Student: How does a binder grip a helical surface that mixes greasy leucine and methionine with polar and charged side chains? That is the problem posed by this TrmB family transcriptional regulator from Morganellaceae, possibly just one domain of it.

Target: MLKQTDMTEEAKIVLEVVPHSWWATIDEISRYTELAKSRCQLILTQLAMAGFIKENIEENTFQNI

Starting nanobody, numbered sequentially: QVQLVESGGGLVQAGGSLRLSCAASGSNLIIFAMGWYRQAPGKQREVVATSWLGGVTTYADSVKGRFTISRDNDKNTVDLQMNNLKPEDTADYYCRAFGEYGDDSFEDYWGQGTQVTVSS

A model of the two together, with the target as the first chain:
């Protein structure tokens, strides 16, 4: 469960690296954060479901608002 | 495996209301974050509302104050009450169940959708 006030430290790190002007892949976020790809996928999906970031579901890419 | 089936879509006049329901089989919905999404023709699918574990809900700005997501644990359903509908709410509506298991394990399920058409 993610709220802005309850966000984990890892979620804050992931959110900070999601780009505002292009669509990032899991591989890119994993490289920037040094988190495992599956961990990035989990966090990014939760951030997107909470509305903090945009998700391209078919491409599995993410962009900051 | 989890199956999600949406129902309640249809044709409604602007200003009207509809209630969508997402029924799950194969697992208890209580263990999932549950989302309602929509996709208008030619547009990307977007989150409309999410019900989180522990009762927290979040909404897209475009539907705040008009839509309400709720769970019914007895029926194993997640509903979307849509009030004051507008033509721009016309879309296919999809239910999503996202379950986190441990630090890096998850399950992600989608329903097949239900069509909502709002006429002016």
């Amino acid at each position: 469960m993610l709220k802005q006030t309850d966000m984990t430290e890892e979620a804050k790190i992931v959110l900070e690296v999601v780009p505002h002007s292009w669509w990032a892949t899991i591989d890119e976020i994993s490289r920037y954060t040094e988190l495992a790809k599956s961990r990035c996928q989990l966090i990014l999906t939760q951030l997107a479901m909470a509305g903090f970031i945009k998700e391209n579901i078919e491409e599995n890419t993410f962009q900051n608002i | 495996q989890v199956q999600l089936v949406e129902s309640g879509g249809g044709l409604v006049q602007a200003g009207g209301s509809l209630r969508l329901s997402c029924a799950a089989s194969g697992s208890n919905l209580i263990i999932f974050a549950m989302g309602w999404y929509r996709q208008a023709p030619g547009k990307q699918r977007e989150v409309v509302a999410t019900s989180w574990l522990g009762g927290v809900t979040t909404y897209a700005d475009s539907v705040k104050g008009r839509f309400t997501i709720s769970r019914d644990n007895d029926k194993n359903t997640v509903d979307l009450q849509m009030n004051n509908l507008k033509p721009e709410d016309t879309a296919d509506y999809y239910c999503r169940a996202f379950g986190e298991y441990g630090d890096d394990s998850f399950e992600d399920y989608w329903g097949q959708g239900t069509q909502v058409t709002v006429s002016s």

Tutor: It has to cover the nonpolar patches while leaving the polar groups with partners. All structures and outcomes here are computed, not measured. In the starting model, the binder's W52 and F98 cover the target's Q46 and M49, its R96 and E100 pair with the target's E55 and R39, and its framework residues Y37, R45 and W110 rest against the target's I57. We compare each mutant with the incumbent, the best design so far.

Student: The binder's G54, in CDR2, grazes the target's M1. True or false: G54N is predicted to favor binding.

Tutor: False; it strongly disfavors predicted binding. The mutant has no reliable pose. Perhaps this loop needs a backbone conformation that comes easily only to glycine.

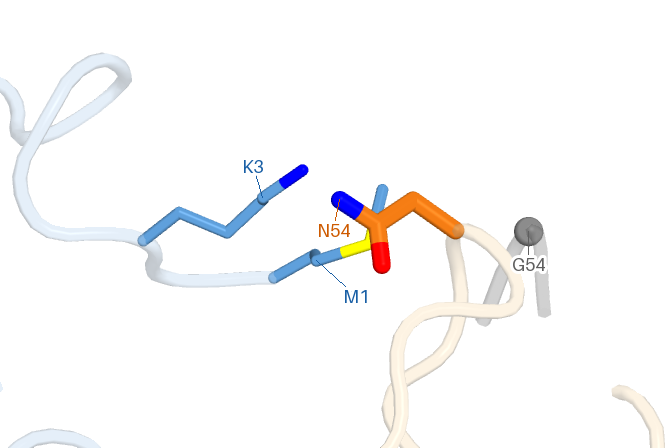
G54N laid onto the earlier pose near target M1 and K3, with the old side chain gray, the new one orange and target residues blue, as in all close-ups. Throughout, dashed lines are the polar contacts of just the one model drawn; only those that persist from model to model count as bonds in the text.

Student: S105, in CDR3, only brushes the target's L42. Is S105A likely to gain or lose affinity?

Tutor: Likely neither. Alanine brushes L42 too, though the binder's F106 loses its packing there. The serine hydroxyl seems dispensable.

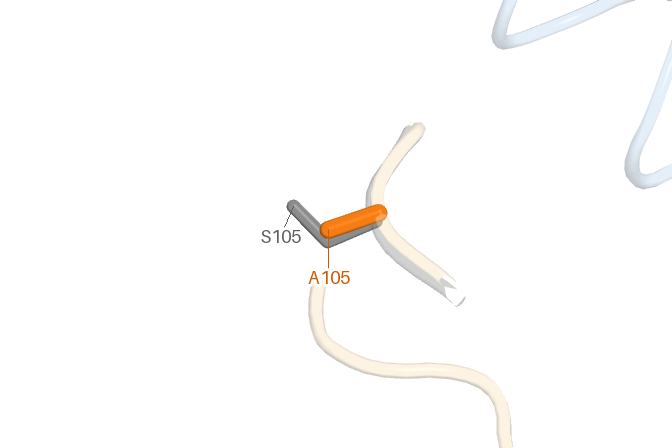
S105A, with no target residue close enough to draw.

Student: T58, in CDR2, lightly touches the target's M49 and A50. Does T58G make a better or worse binder?

Tutor: Neither; the prediction stays comparable. Glycine has no steady contact, while the binder's A33 now meets M49. The threonine probably contributes little.

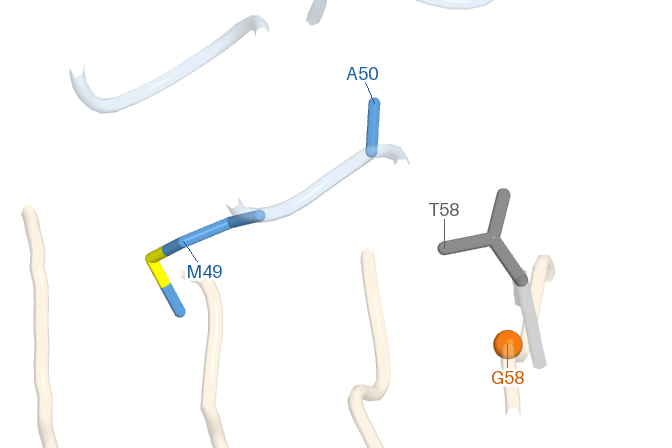
T58G beside target M49 and A50.

Student: L53, also in CDR2, skims the target's M1. Is L53R predicted to bind more strongly?

Tutor: No, it appears to bind far more weakly, with no dependable pose. So faint a contact does not explain that, although a long, charged side chain might disturb the loop beside the binder's W52.

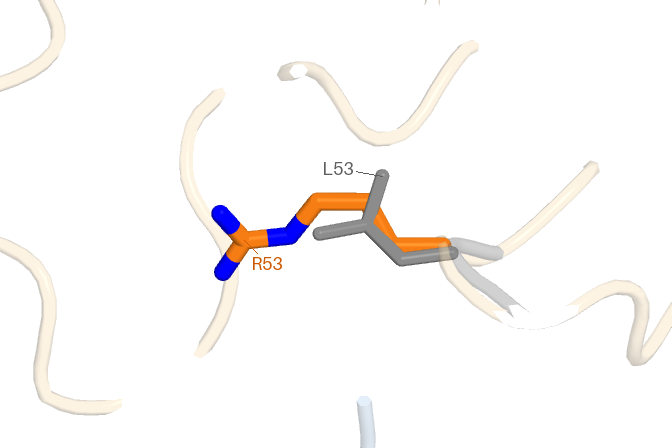
L53R laid onto the earlier pose, with no target residue close enough to draw.

Student: R96, in CDR3, lies against the target's M49 and forms a salt bridge with its E55. Does R96T leave affinity intact?

Tutor: No, predicted affinity drops sharply, and no convincing complex emerges. Arginine offers both a hydrocarbon stem for methionine and a positive tip for glutamate. Short, neutral threonine presumably replaces neither.

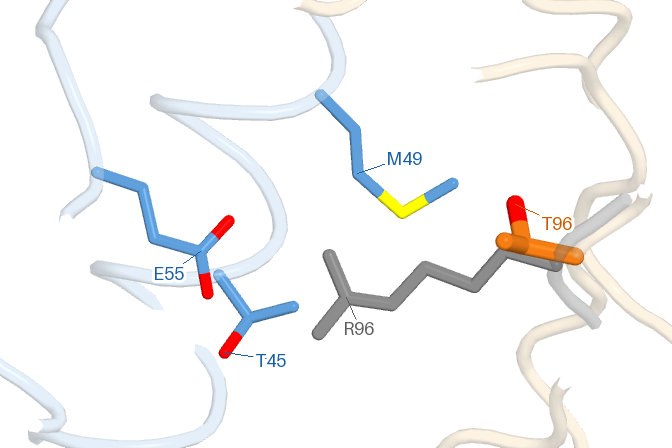
R96T laid onto the earlier pose near target T45, M49 and E55.

Student: E100, in CDR3, pairs with the target's R39, touches L42 and hydrogen bonds to Q46. Is E100N a stronger binder than the incumbent?

Tutor: No, it is predicted to be much weaker and has no trustworthy pose. Asparagine can hydrogen bond, but it lacks the negative charge that probably suits the neighborhood of R39.

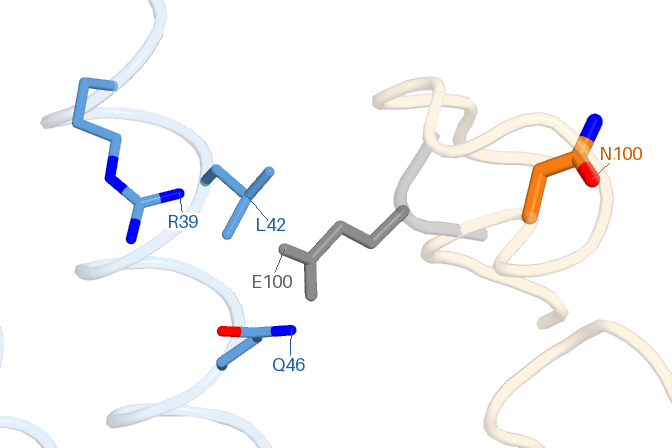
E100N laid onto the earlier pose near target R39, L42 and Q46.

Student: M34, in CDR1, makes marginal contact with the target's M49. True or false: M34G would favor binding.

Tutor: False; predicted binding suffers badly, and the pose is uncertain. This side chain usually points into a nanobody's core, so removing it may undermine the support for the binding loops.

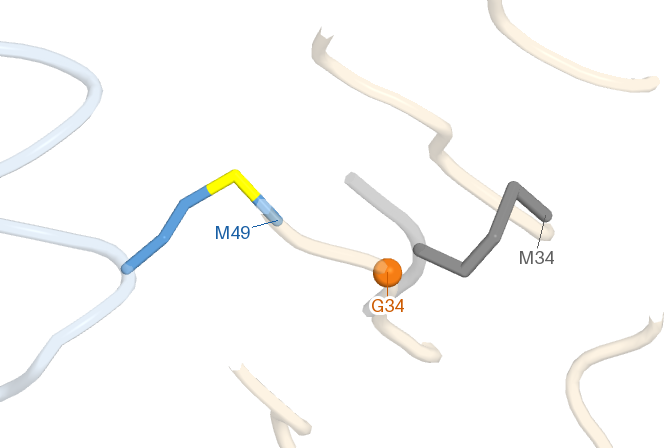
M34G near target M49.

Student: D103, in CDR3, makes a backbone hydrogen bond to the target's R39. Is D103F likely to gain or lose affinity?

Tutor: Likely to lose a great deal, with no credible pose. A backbone bond depends on loop shape, which a bulky ring might alter. Losing an acid near R39 could also matter.

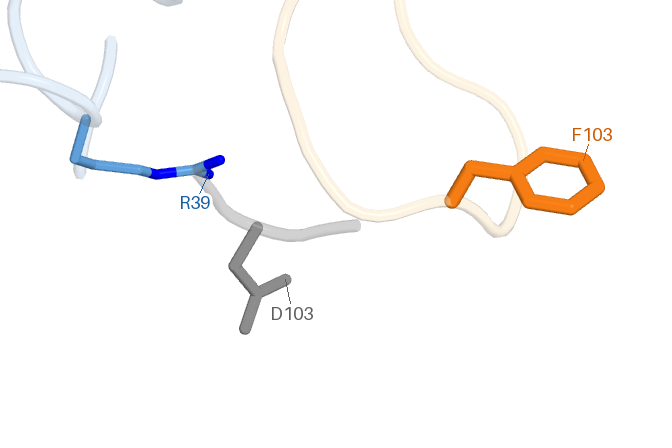
D103F laid onto the earlier pose near target R39.

Student: Back to S105 and its faint touch on the target's L42. Does S105T make a better or worse binder?

Tutor: Neither; it is computed to be comparable. Threonine makes no lasting contact. Like serine and alanine, it may be too short to reach much.

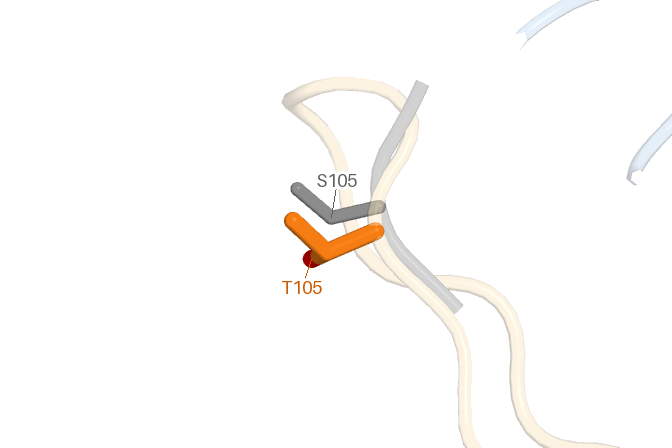
S105T, with no target residue close enough to draw.

Student: G35, in CDR1, grazes the target's M49, while W52, in CDR2, covers its M1, Q46, M49 and A50. Is G35Q+W52L predicted to bind more strongly?

Tutor: No, it appears to bind more weakly. The binder's Q35 and A33 now touch M49, but L52 keeps only M49 and A50. The binder's T50 loses its packing and hydrogen bond with M49, and its R45 trades packing on the target's I57 for a backbone hydrogen bond to E58. The smaller leucine or crowding by glutamine could be responsible; this mutant cannot separate them.

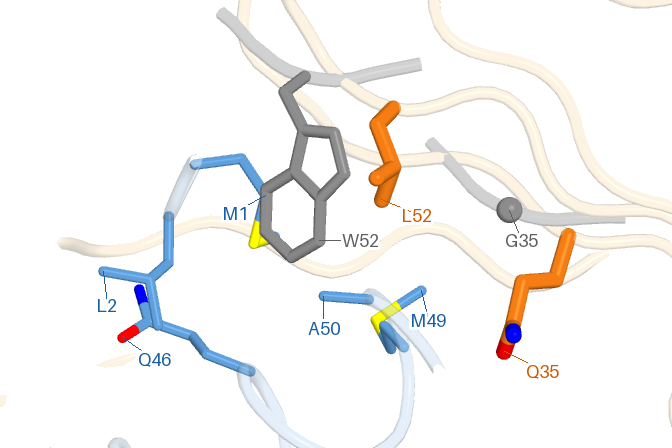
G35Q+W52L near target M1, L2, Q46, M49 and A50.

Student: I30, in CDR1, has no steady target contact, and F106, in CDR3, sits against the target's Q41 and L42. Does I30D+F106P leave affinity intact?

Tutor: No, predicted affinity actually increases, and this becomes the incumbent. D30 stays clear of the target, P106 still meets Q41 and L42, and the binder's E100 loses its hydrogen bond to Q46. These contacts do not explain the gain, and this mutant alone cannot credit either change.

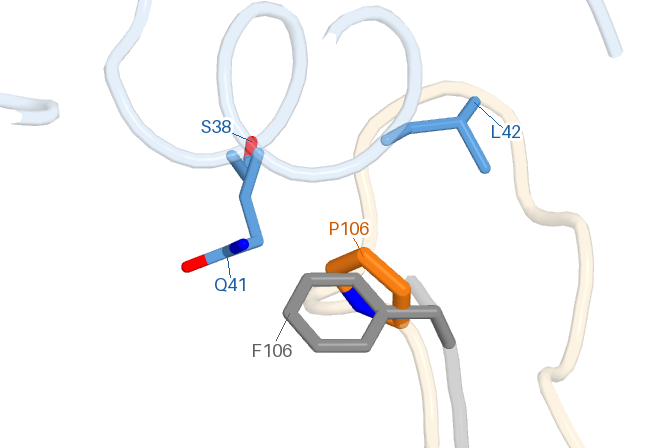
The F106P change beside target S38, Q41 and L42.

Student: In this incumbent, E100 rests on the target's L42. Is E100L a stronger binder?

Tutor: No, it is predicted to be weaker. L100 instead makes a backbone-to-backbone hydrogen bond with the target's M1, and the binder's A33 touches M49. Leucine looks like a natural partner for L42, but, like asparagine, it removes the charge, which may be what counts.

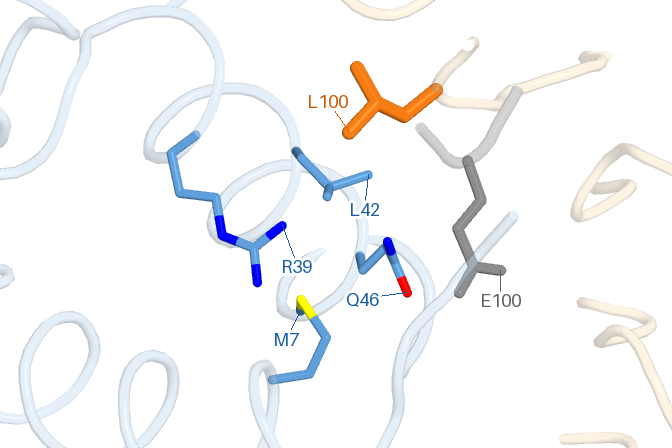
E100L near target M7, R39, L42 and Q46.

Student: Take that same glutamate on the target's L42. True or false: E100D would favor binding.

Tutor: False; predicted binding is essentially unaffected. Aspartate still touches L42. Both neutral replacements lose ground while the shorter acid holds, suggesting that charge matters more than length. The incumbent keeps E100.

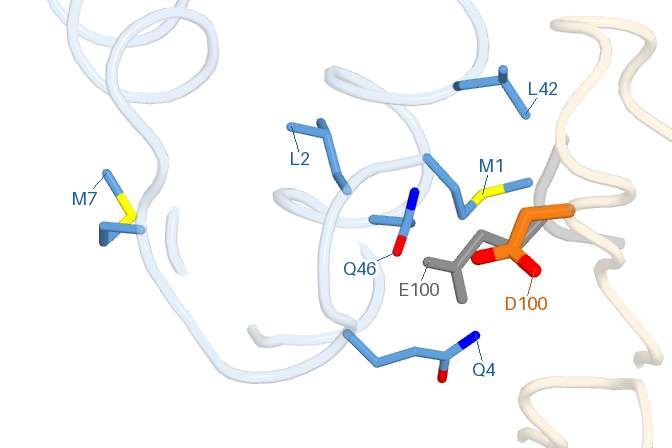
E100D near target M1, L2, Q4, M7, L42 and Q46.

Student: P106 nestles against the target's Q41 and L42. Is the reversal, P106F, likely to gain or lose affinity?

Tutor: Likely neither. Phenylalanine covers the same residues, and the binder's E100 regains its hydrogen bond to Q46. Either ring seems to serve. Since this mutant is the starting design plus I30D, the earlier gain probably owes more to D30, by a route the contacts do not reveal. P106 stays.

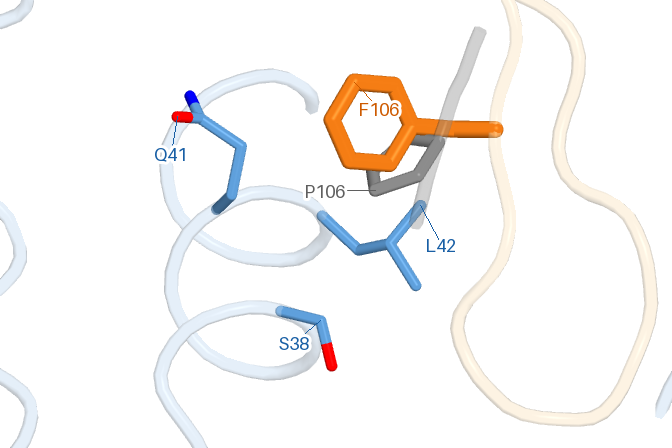
P106F beside target S38, Q41 and L42.

Student: D104, in CDR3, now just brushes the target's S38. Does D104L make a better or worse binder?

Tutor: Neither; the prediction is comparable. L104 makes a backbone hydrogen bond to S38. Unlike the acid at binder position 100, this one appears replaceable.

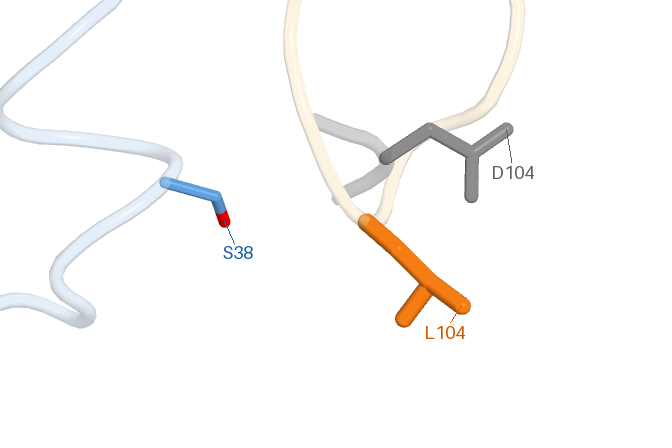
D104L beside target S38.

Student: G99, in CDR3, skims the target's L42. Is G99A predicted to bind more strongly?

Tutor: No, it appears to bind more weakly. Alanine finds no steady contact. Its methyl group may restrict the backbone between the binder's F98 and E100, which both lean on L42.

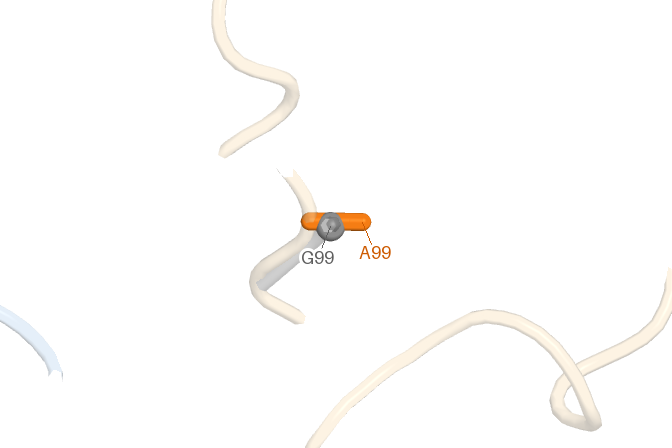
G99A, with no target residue close enough to draw.

Student: Y101, also in CDR3, makes no lasting contact with the target. Does Y101R leave affinity intact?

Tutor: No, predicted affinity rises, so R101 joins the incumbent. Arginine makes no lasting contact either, leaving the gain unexplained. An effect on the shape of this acidic loop is possible, but speculative.

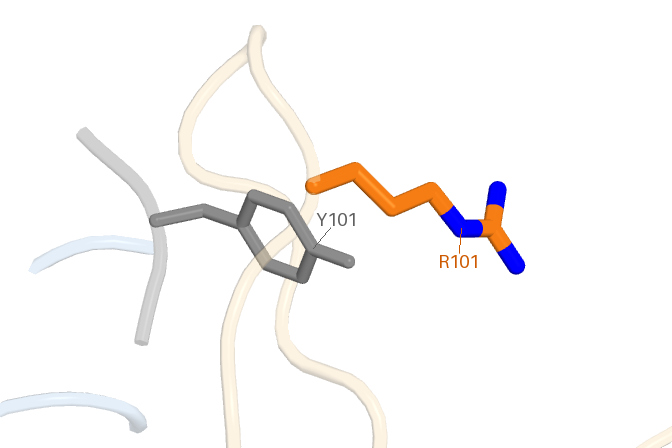
Y101R, with the old binder laid onto the new pose and no target residue close enough to draw.

Student: S105 has no steady target contact in this incumbent. Is S105M a stronger binder?

Tutor: Yes, it is predicted to be stronger and is carried forward. M105 lies along the target's S38 and Q41. The binder's E100 regains its salt bridge with R39 as D104 loses one, and D103 gains a backbone hydrogen bond to S38 as P106 loses its packing there. Methionine's long, flexible chain probably reaches surface that serine, alanine and threonine cannot.

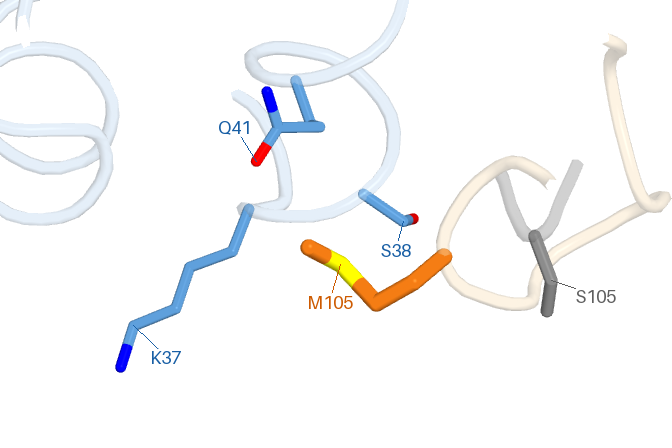
S105M beside target K37, S38 and Q41.

Student: Which design comes out best overall?

Tutor: I30D+Y101R+S105M+F106P, with a confidently modelled interface and far better predicted binding than the start.

Its sequence is: QVQLVESGGGLVQAGGSLRLSCAASGSNLDIFAMGWYRQAPGKQREVVATSWLGGVTTYADSVKGRFTISRDNDKNTVDLQMNNLKPEDTADYYCRAFGERGDDMPEDYWGQGTQVTVSS

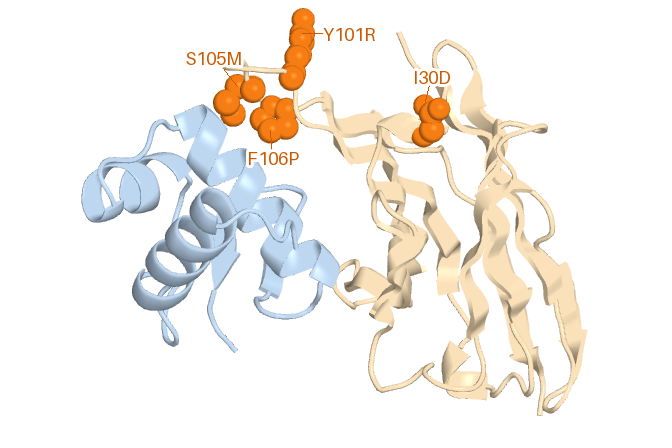
The final complex, with the target pale blue, the binder pale orange and the side chains that differ from the start as orange spheres.

Student: So what does this target want from a binder?

Tutor: The predictions favor broad nonpolar cover with well-placed charges. The binder's aromatic F98 spans the target's L42, T45, Q46 and M49, and W52 covers Q46, M49 and A50. Its V47 and T50 also meet M49, with T50 hydrogen bonding to the backbone, while Y37, R45 and W110 gather around the target's I57. Of these binder residues, only W52 is varied, and never alone, so their roles rest mainly on the modelled structure.

The clearest preferences are arginine at binder position 96, facing the target's E55, and an acid at 100, near its R39. Methionine at 105 suits the target's S38 and Q41, and either proline or phenylalanine at 106 suits Q41 and L42. The binder's D30 and R101 appear to help without steady contact.

The predictions argue against neutralizing binder position 96 or 100, adding side chains at G54 or G99, stripping M34, placing arginine at 53 or phenylalanine at 103, and combining G35Q with W52L. A residue that hardly meets the target may still hold a binding loop in shape.